Designing a minibinder against a Streptomycetaceae PBS lyase

A tryptophan on one of the target's helices is the most distinctive residue of this site, with a serine and an arginine one turn away and a glycine right after it. The target is a PBS lyase from Streptomycetaceae, and the binder is an 89-residue minibinder. All structures and binding effects here are computed, not measured.

Target sequence: MGTVLGGMRNVRWHELQHAYGSASQVPGMLSRVAWGDGPTAGDALDELARWIGAPAVFDATVAAVPFLWELAGTETVKDRAGVLDLLTTILAAGHAEHPEWTRAAHEAVAEGRPTAVRLAVGTSSPPHTDPVREAAARLLTALDGHGCPACPAPKG

Starting binder: SMSLEEILDAAYELAERVPDPEDSLSAQDEVDFASEQLAKLRRKGASPEELEAYKEMAMDALYIIGLYLEDPEDKRIAEELVEEVKKVN

Backbone model:
Amino acid sequence: MGTVLGGMRNVRWHELQHAYGSASQVPGMLSRVAWGDGPTAGDALDELARWIGAPAVFDATVAAVPFLWELAGTETVKDRAGVLDLLTTILAAGHAEHPEWTRAAHEAVAEGRPTAVRLAVGTSSPPHTDPVREAAARLLTALDGHGCPACPAPKG
Amino acid sequence: SMSLEEILDAAYELAERVPDPEDSLSAQDEVDFASEQLAKLRRKGASPEELEAYKEMAMDALYIIGLYLEDPEDKRIAEELVEEVKKVN
Repeated sequence: MGTVLGGMRNVRWHELQHAYGSASQVPGMLSRVAWGDGPTAGDALDELARWIGAPAVFDATVAAVPFLWELAGTETVKDRAGVLDLLTTILAAGHAEHPEWTRAAHEAVAEGRPTAVRLAVGTSSPPHTDPVREAAARLLTALDGHGCPACPAPKG
Repeated sequence: SMSLEEILDAAYELAERVPDPEDSLSAQDEVDFASEQLAKLRRKGASPEELEAYKEMAMDALYIIGLYLEDPEDKRIAEELVEEVKKVN
């Protein structure tokens, strides 16, 4: 039995930073994404974006990205499209004084490319818009075009 | 053995003991969120699988409160409450 967020206990969040200080509050926002209804999850994703993705990334961002990928792949999560958009936001962000955080965060986003591929293909065939599929496609486009000073070589 | 409702009441008391006022409010919000999810579960009737999933969320909430606590005795109480969650059927 694997819990979506069980690995959070292995991260020393109090030793990590985000835009407003210690990252000890990041697990609570991840829990709201996992368990909340759509509006609750969306609000938590907006908070996470301010803390770890817009405009800057941090070492807390690096720790959070694997959990964001687990949530994106979890069908009970109500705002999976928002999770994917946060990953895209992280890929577009950086930290000028900490290129190592920028590189690690972007590498962590890139590691989930197989998940984005599965979500972009989807099993949905309705003629109307599938926001998870569309968000995954936007993220793949961003990964394919990614280039930044902190990331020495994009996938060739 | 404690009910989930009793565990959440004890968790709220721990959240109030968090020394930093903003962290204390965040810890209280975590307990309120867990209480809201329990109320939803009770209204629809929980399957055994849904109960086990809720217990995992409740243990995560206690872990989060523990991140904010500074008193070693309070941290031990939070750990004891995690064990109480595991006992719930």

The binder uses its second and third helices. On helix 2, F33 lies against target R32, W35 and G36, while E30 forms a salt bridge with target R32. On helix 3, A53 and M57 meet target W35, and Y63, I64 and Y68 rest on target R9, P27 and S24, respectively. Every replacement below is in the binder.

1. Y63->D. In silico, this candidate's affinity is on par with the starting design's. The aspartate on helix 3 keeps the tyrosine's contact with target R9 and adds a salt bridge. The charge pair may simply make up for the lost ring, and the starting design stays.

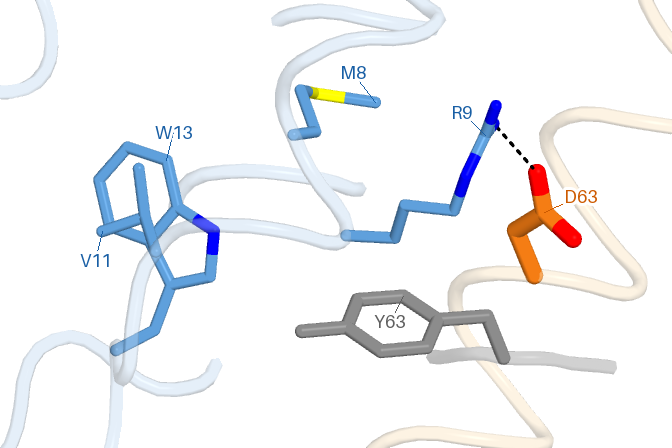
Y63->D, with the old side chain in gray, the new one in orange, and target M8, R9, V11 and W13 in blue. The close-ups each come from a single predicted structure, whose polar contacts are dashed; the text counts only contacts that most of the models share.

2. E30->W. Against the starting design, this is predicted to make a far better binder. Position 30 trades its salt bridge with target R32 for packing against target M8, P27, G28 and S31, plus a hydrogen bond to that serine. An indole offers both a broad face and a hydrogen-bond donor, which plausibly suits this patch. This becomes the best design so far.

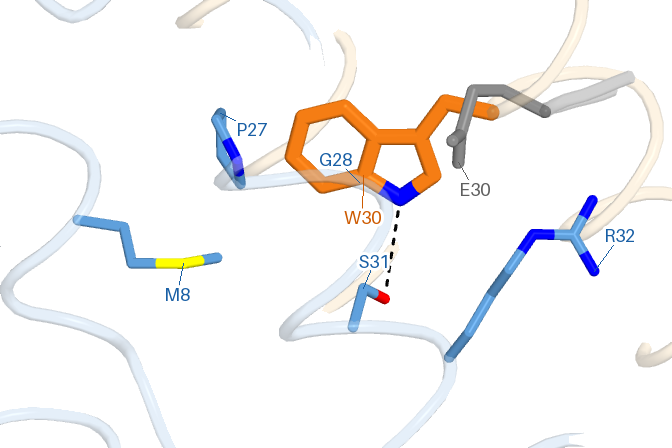
E30->W beside target M8, P27, G28, S31 and R32.

3. S26->K + Y63->R + Y68->T. When these are modeled, the complex is greatly destabilized. The old residues touch target Q25, R9, H14 and S24, but the candidate cannot be placed reliably, so its contacts are unknown. An arginine facing target R9 could be repelled, though no replacement is tested alone.

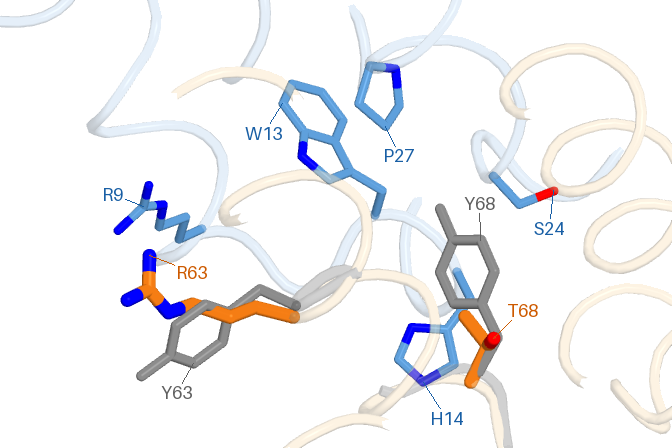
Y68->T and Y63->R, laid onto the earlier design's pose, near target R9, W13, H14, S24 and P27.

4. M57->F. Computed affinity is about level with the best design so far. The phenylalanine on helix 3 meets target W35, as the methionine does, and also reaches target S31. The extra contact brings no clear benefit, so the replacement is not kept.

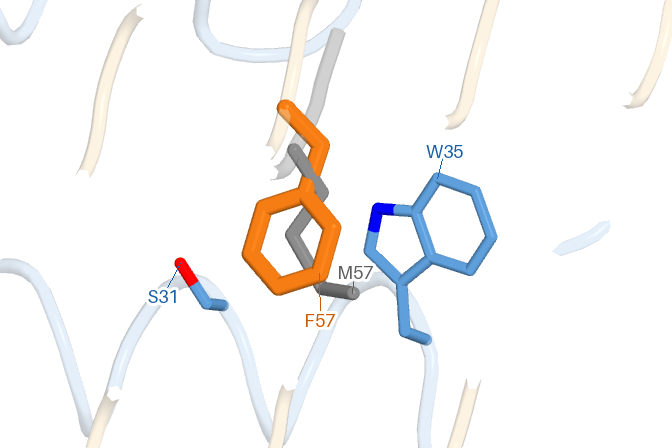
M57->F next to target S31 and W35.

5. F33->Y + D60->R. The prediction is a far poorer binder than the best design so far, with no dependable pose. The added hydroxyl may crowd the spot where F33 meets target R32, W35 and G36. Binder D60 has a salt bridge with target R9, which an arginine cannot keep. Either replacement could be responsible.

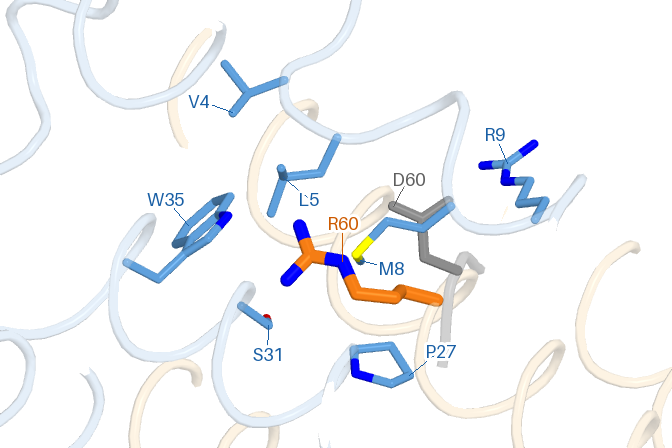
D60->R, overlaid on the earlier design's pose, among target residues including M8, R9 and W35.

6. D23->M + M57->F + D60->V. Modeling these stabilizes the complex. On helix 2, M23 gives up the aspartate's hydrogen bond to target S24 and lies against target H14 and S24. Binder F57 again adds target S31 to its contact with target W35, and V60 exchanges the salt bridge with target R9 for packing on target G6 and M8. Since M57->F alone is neutral, the gain probably involves the new nonpolar contacts at 23 or 60. All three carry forward.

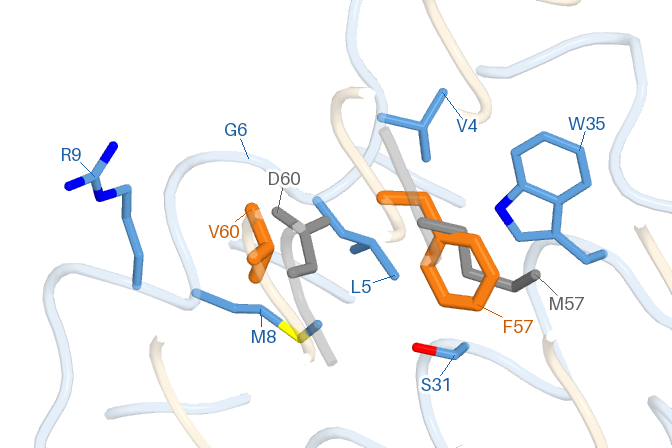
D60->V and M57->F with target G6, M8, R9, S31 and W35 among their neighbors.

7. E49->L + E56->H. In silico, affinity falls far below that of the best design so far, and the binding mode becomes uncertain. Beforehand, binder E49 only grazes target M1 and binder E56 rests on target T3. These modest helix 3 contacts do not explain so large a loss.

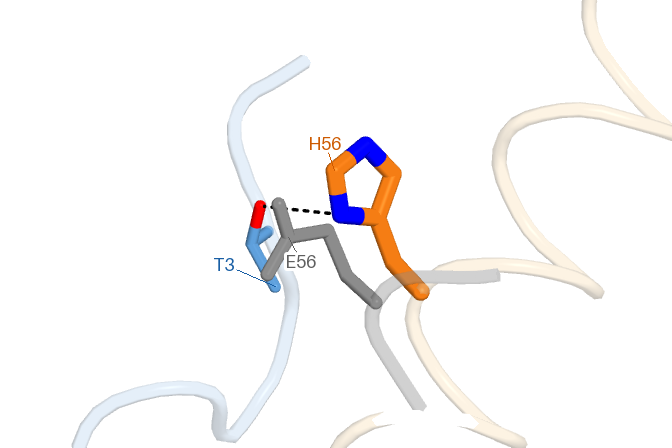
E56->H beside target T3.

8. E22->L + F33->L. This pair is predicted to leave a much poorer binder, with no trustworthy placement. Binder E22 hardly reaches target Q25, whereas F33 covers target S31, R32, W35 and G36. Loss of the flat ring is the likelier cause, although the pair does not isolate it.

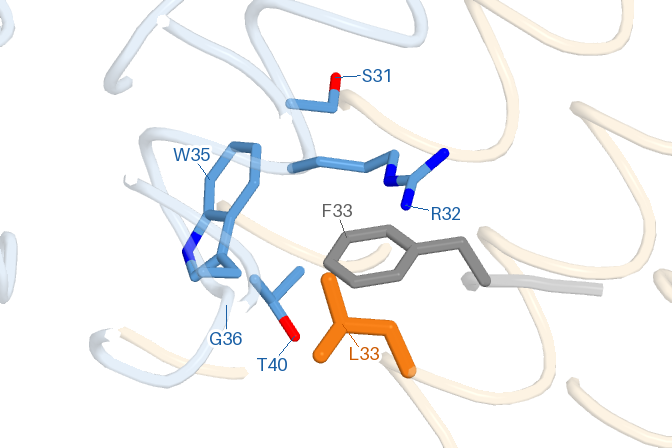
F33->L facing target S31, R32, W35, G36 and T40.

9. F33->E. The modeled complex is strongly destabilized, and no clear pose emerges. Glutamate could in principle pair with target R32, but that apparently cannot substitute for a ring spread across target S31, R32, W35 and G36. Here the loss belongs to position 33 alone.

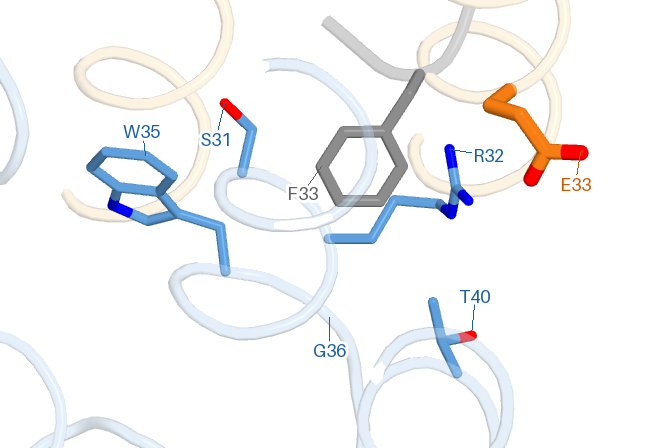
F33->E with target S31, R32, W35, G36 and T40.

10. W30->E + F57->N. Computed affinity improves over the best design so far. The restored E30 covers less surface than the tryptophan, but hydrogen-bonds to target S31 and the backbone of target G28, unlike in the starting design. Binder N57 keeps contact with target W35 and lets go of target S31. Nearby, binder E56 gains target V4 and W35, and V60 gains target L5. Both replacements carry forward, and neither can take sole credit. What suits position 30 seems to depend on its surroundings.

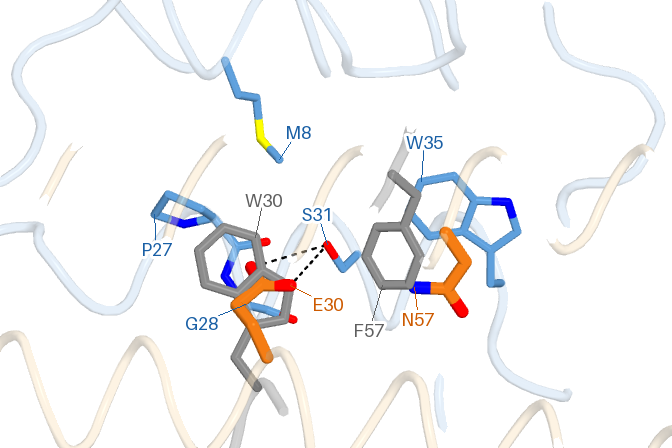
W30->E and F57->N near target M8, P27, G28, S31 and W35.

11. F33->D + E56->M. Against the best design so far, this is expected to be a far weaker binder, and its position on the target is unresolved. It removes both the F33 ring and the glutamate lying on target T3, V4 and W35. Judging from F33->E, the acid at 33 may be enough to account for the loss.

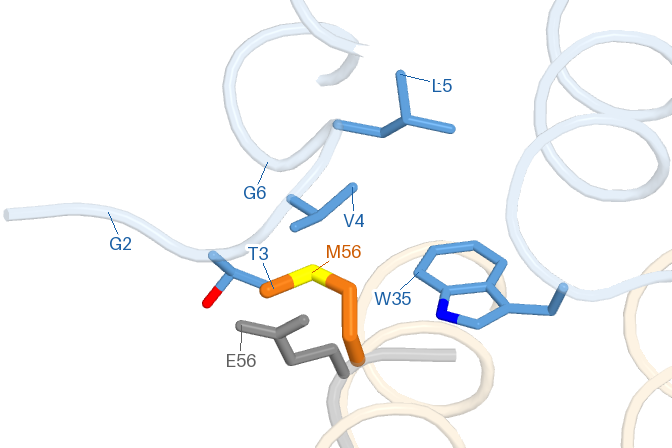
E56->M, placed on the earlier design's pose, by target G2 through G6 and W35.

12. E56->G + Y63->I + L67->I. In the model, these helix 3 replacements destabilize the complex. Without a side chain, G56 only brushes target T3 and W35. Binder I63 holds target R9 but loses target G6, while I67 packs against target R9, which the leucine only skims. Lost packing and glycine's low helix propensity may both contribute.

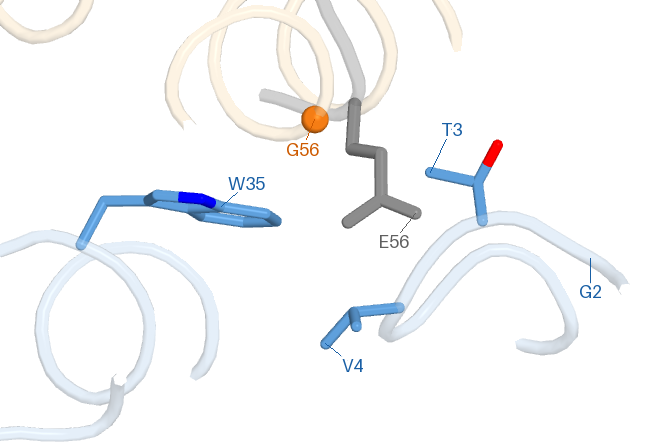
E56->G alongside target G2, T3, V4 and W35.

13. Q37->Y. Predicted affinity drops sharply relative to the best design so far. The glutamine on helix 2 hydrogen-bonds to the backbone of target W35, whereas the tyrosine only leans on that residue. Binder F33 also loses target S31, and S26 loses its hydrogen bond to target S24. A well-placed amide appears to be worth more here than aromatic bulk.

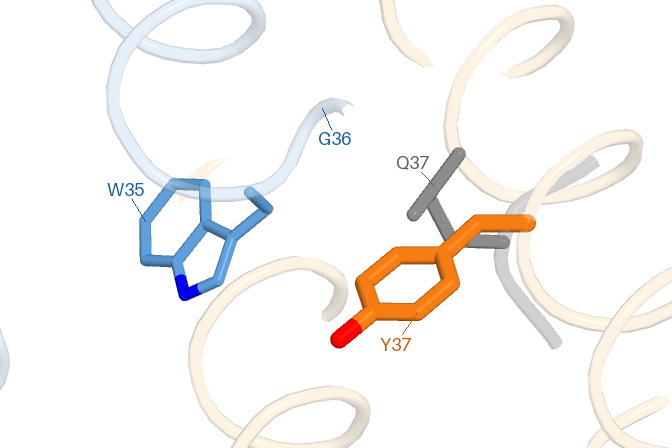
Q37->Y next to target W35 and G36.

14. E30->I + E56->H + Y68->E. Together these are predicted to make a poorer binder. Binder I30 touches target P27 and G28 but cannot make the glutamate's hydrogen bonds. H56 stays on target T3 and W35 and bonds to the backbone of target V4, while E68 gives up the tyrosine's packing and backbone hydrogen bond at target S24. The losses at 30 and 68 may outweigh the new bond.

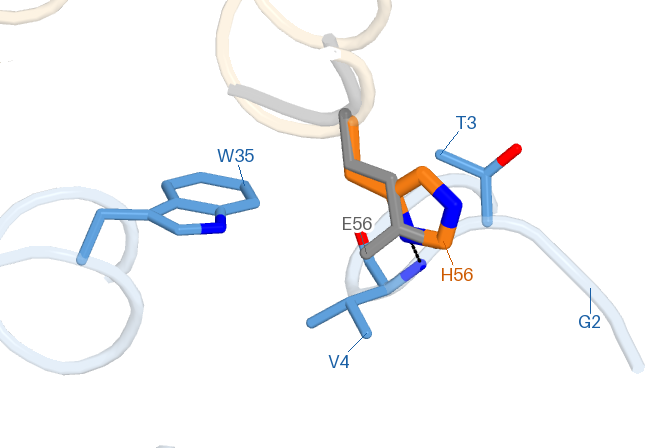
E56->H among target G2, T3, V4 and W35.

15. F33->Q + L67->E. When this pair is modeled, the complex is heavily destabilized and has no convincing arrangement. Binder L67 is only in glancing contact with target M8, R9, V11 and W13, so suspicion falls mainly on removing the ring from beside target W35.

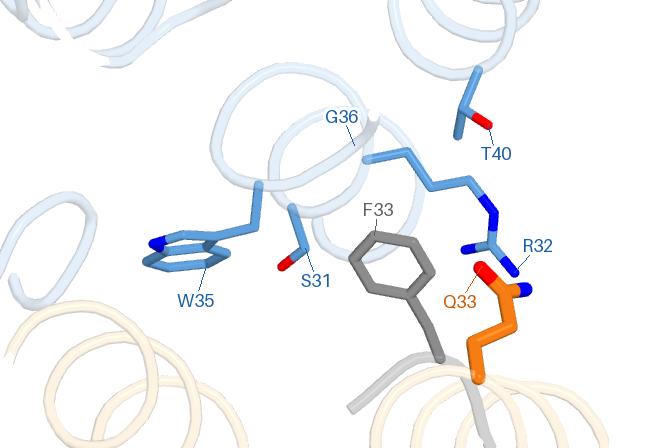
F33->Q, set onto the earlier design's pose, with target S31, R32, W35, G36 and T40.

16. S26->L + E56->M. In silico, affinity declines steeply from the best design so far. On helix 2, L26 lies against target S24 and Q25 but lacks the serine's hydrogen bond to target S24. Binder M56 keeps the glutamate's packing partners. Elsewhere, the salt bridge to target R32 shifts from binder D29 to E30, which loses its bond to target G28. This disturbed polar network may be the cause, though the two replacements are not separated.

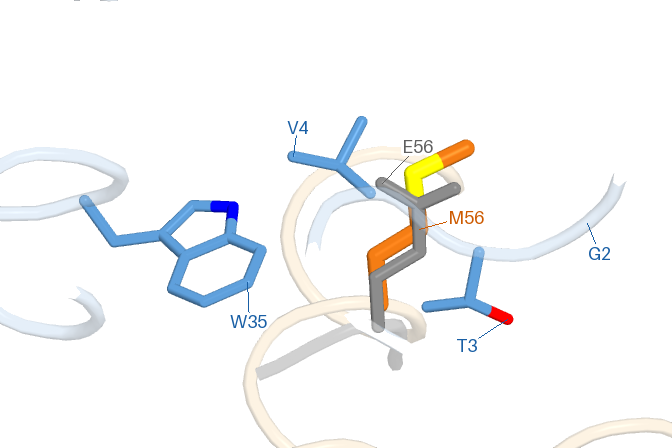
E56->M near target G2, T3, V4 and W35.

The best design overall is candidate 10, which has a confidently modeled interface and is predicted to bind far better than the start. Its net changes are D23->M + M57->N + D60->V, with position 30 back at glutamate.

Final binder: SMSLEEILDAAYELAERVPDPEMSLSAQDEVDFASEQLAKLRRKGASPEELEAYKENAMVALYIIGLYLEDPEDKRIAEELVEEVKKVN

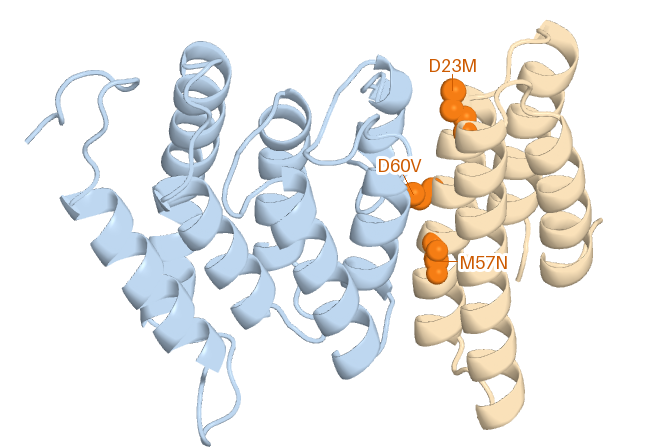
The final complex, with the target in pale blue, the binder in pale orange, and side chains that differ from the start as orange spheres.

So what does this target want? The predictions favor a binder built around target W35, with phenylalanine at 33 against it and glutamine at 37 bonding to its backbone. Single replacements support both choices. Around that core, they favor polar side chains on helix 2: S26 for target S24, D29 for target R32, and a residue at 30 that hydrogen-bonds to target S31, as tryptophan and glutamate do in different settings.

On evidence from combined replacements, they also favor nonpolar M23 by target H14, V60 by target L5 and W35, and keeping E56 and Y68. Position 57 accepts methionine, phenylalanine or asparagine against target W35, and 63 accepts tyrosine or aspartate against target R9. The predictions argue against replacing F33 or putting a bulky ring at 37 and, less firmly, against placing arginine opposite target R9 or trading the hydrogen bonds at 26 and 30 for aliphatic packing.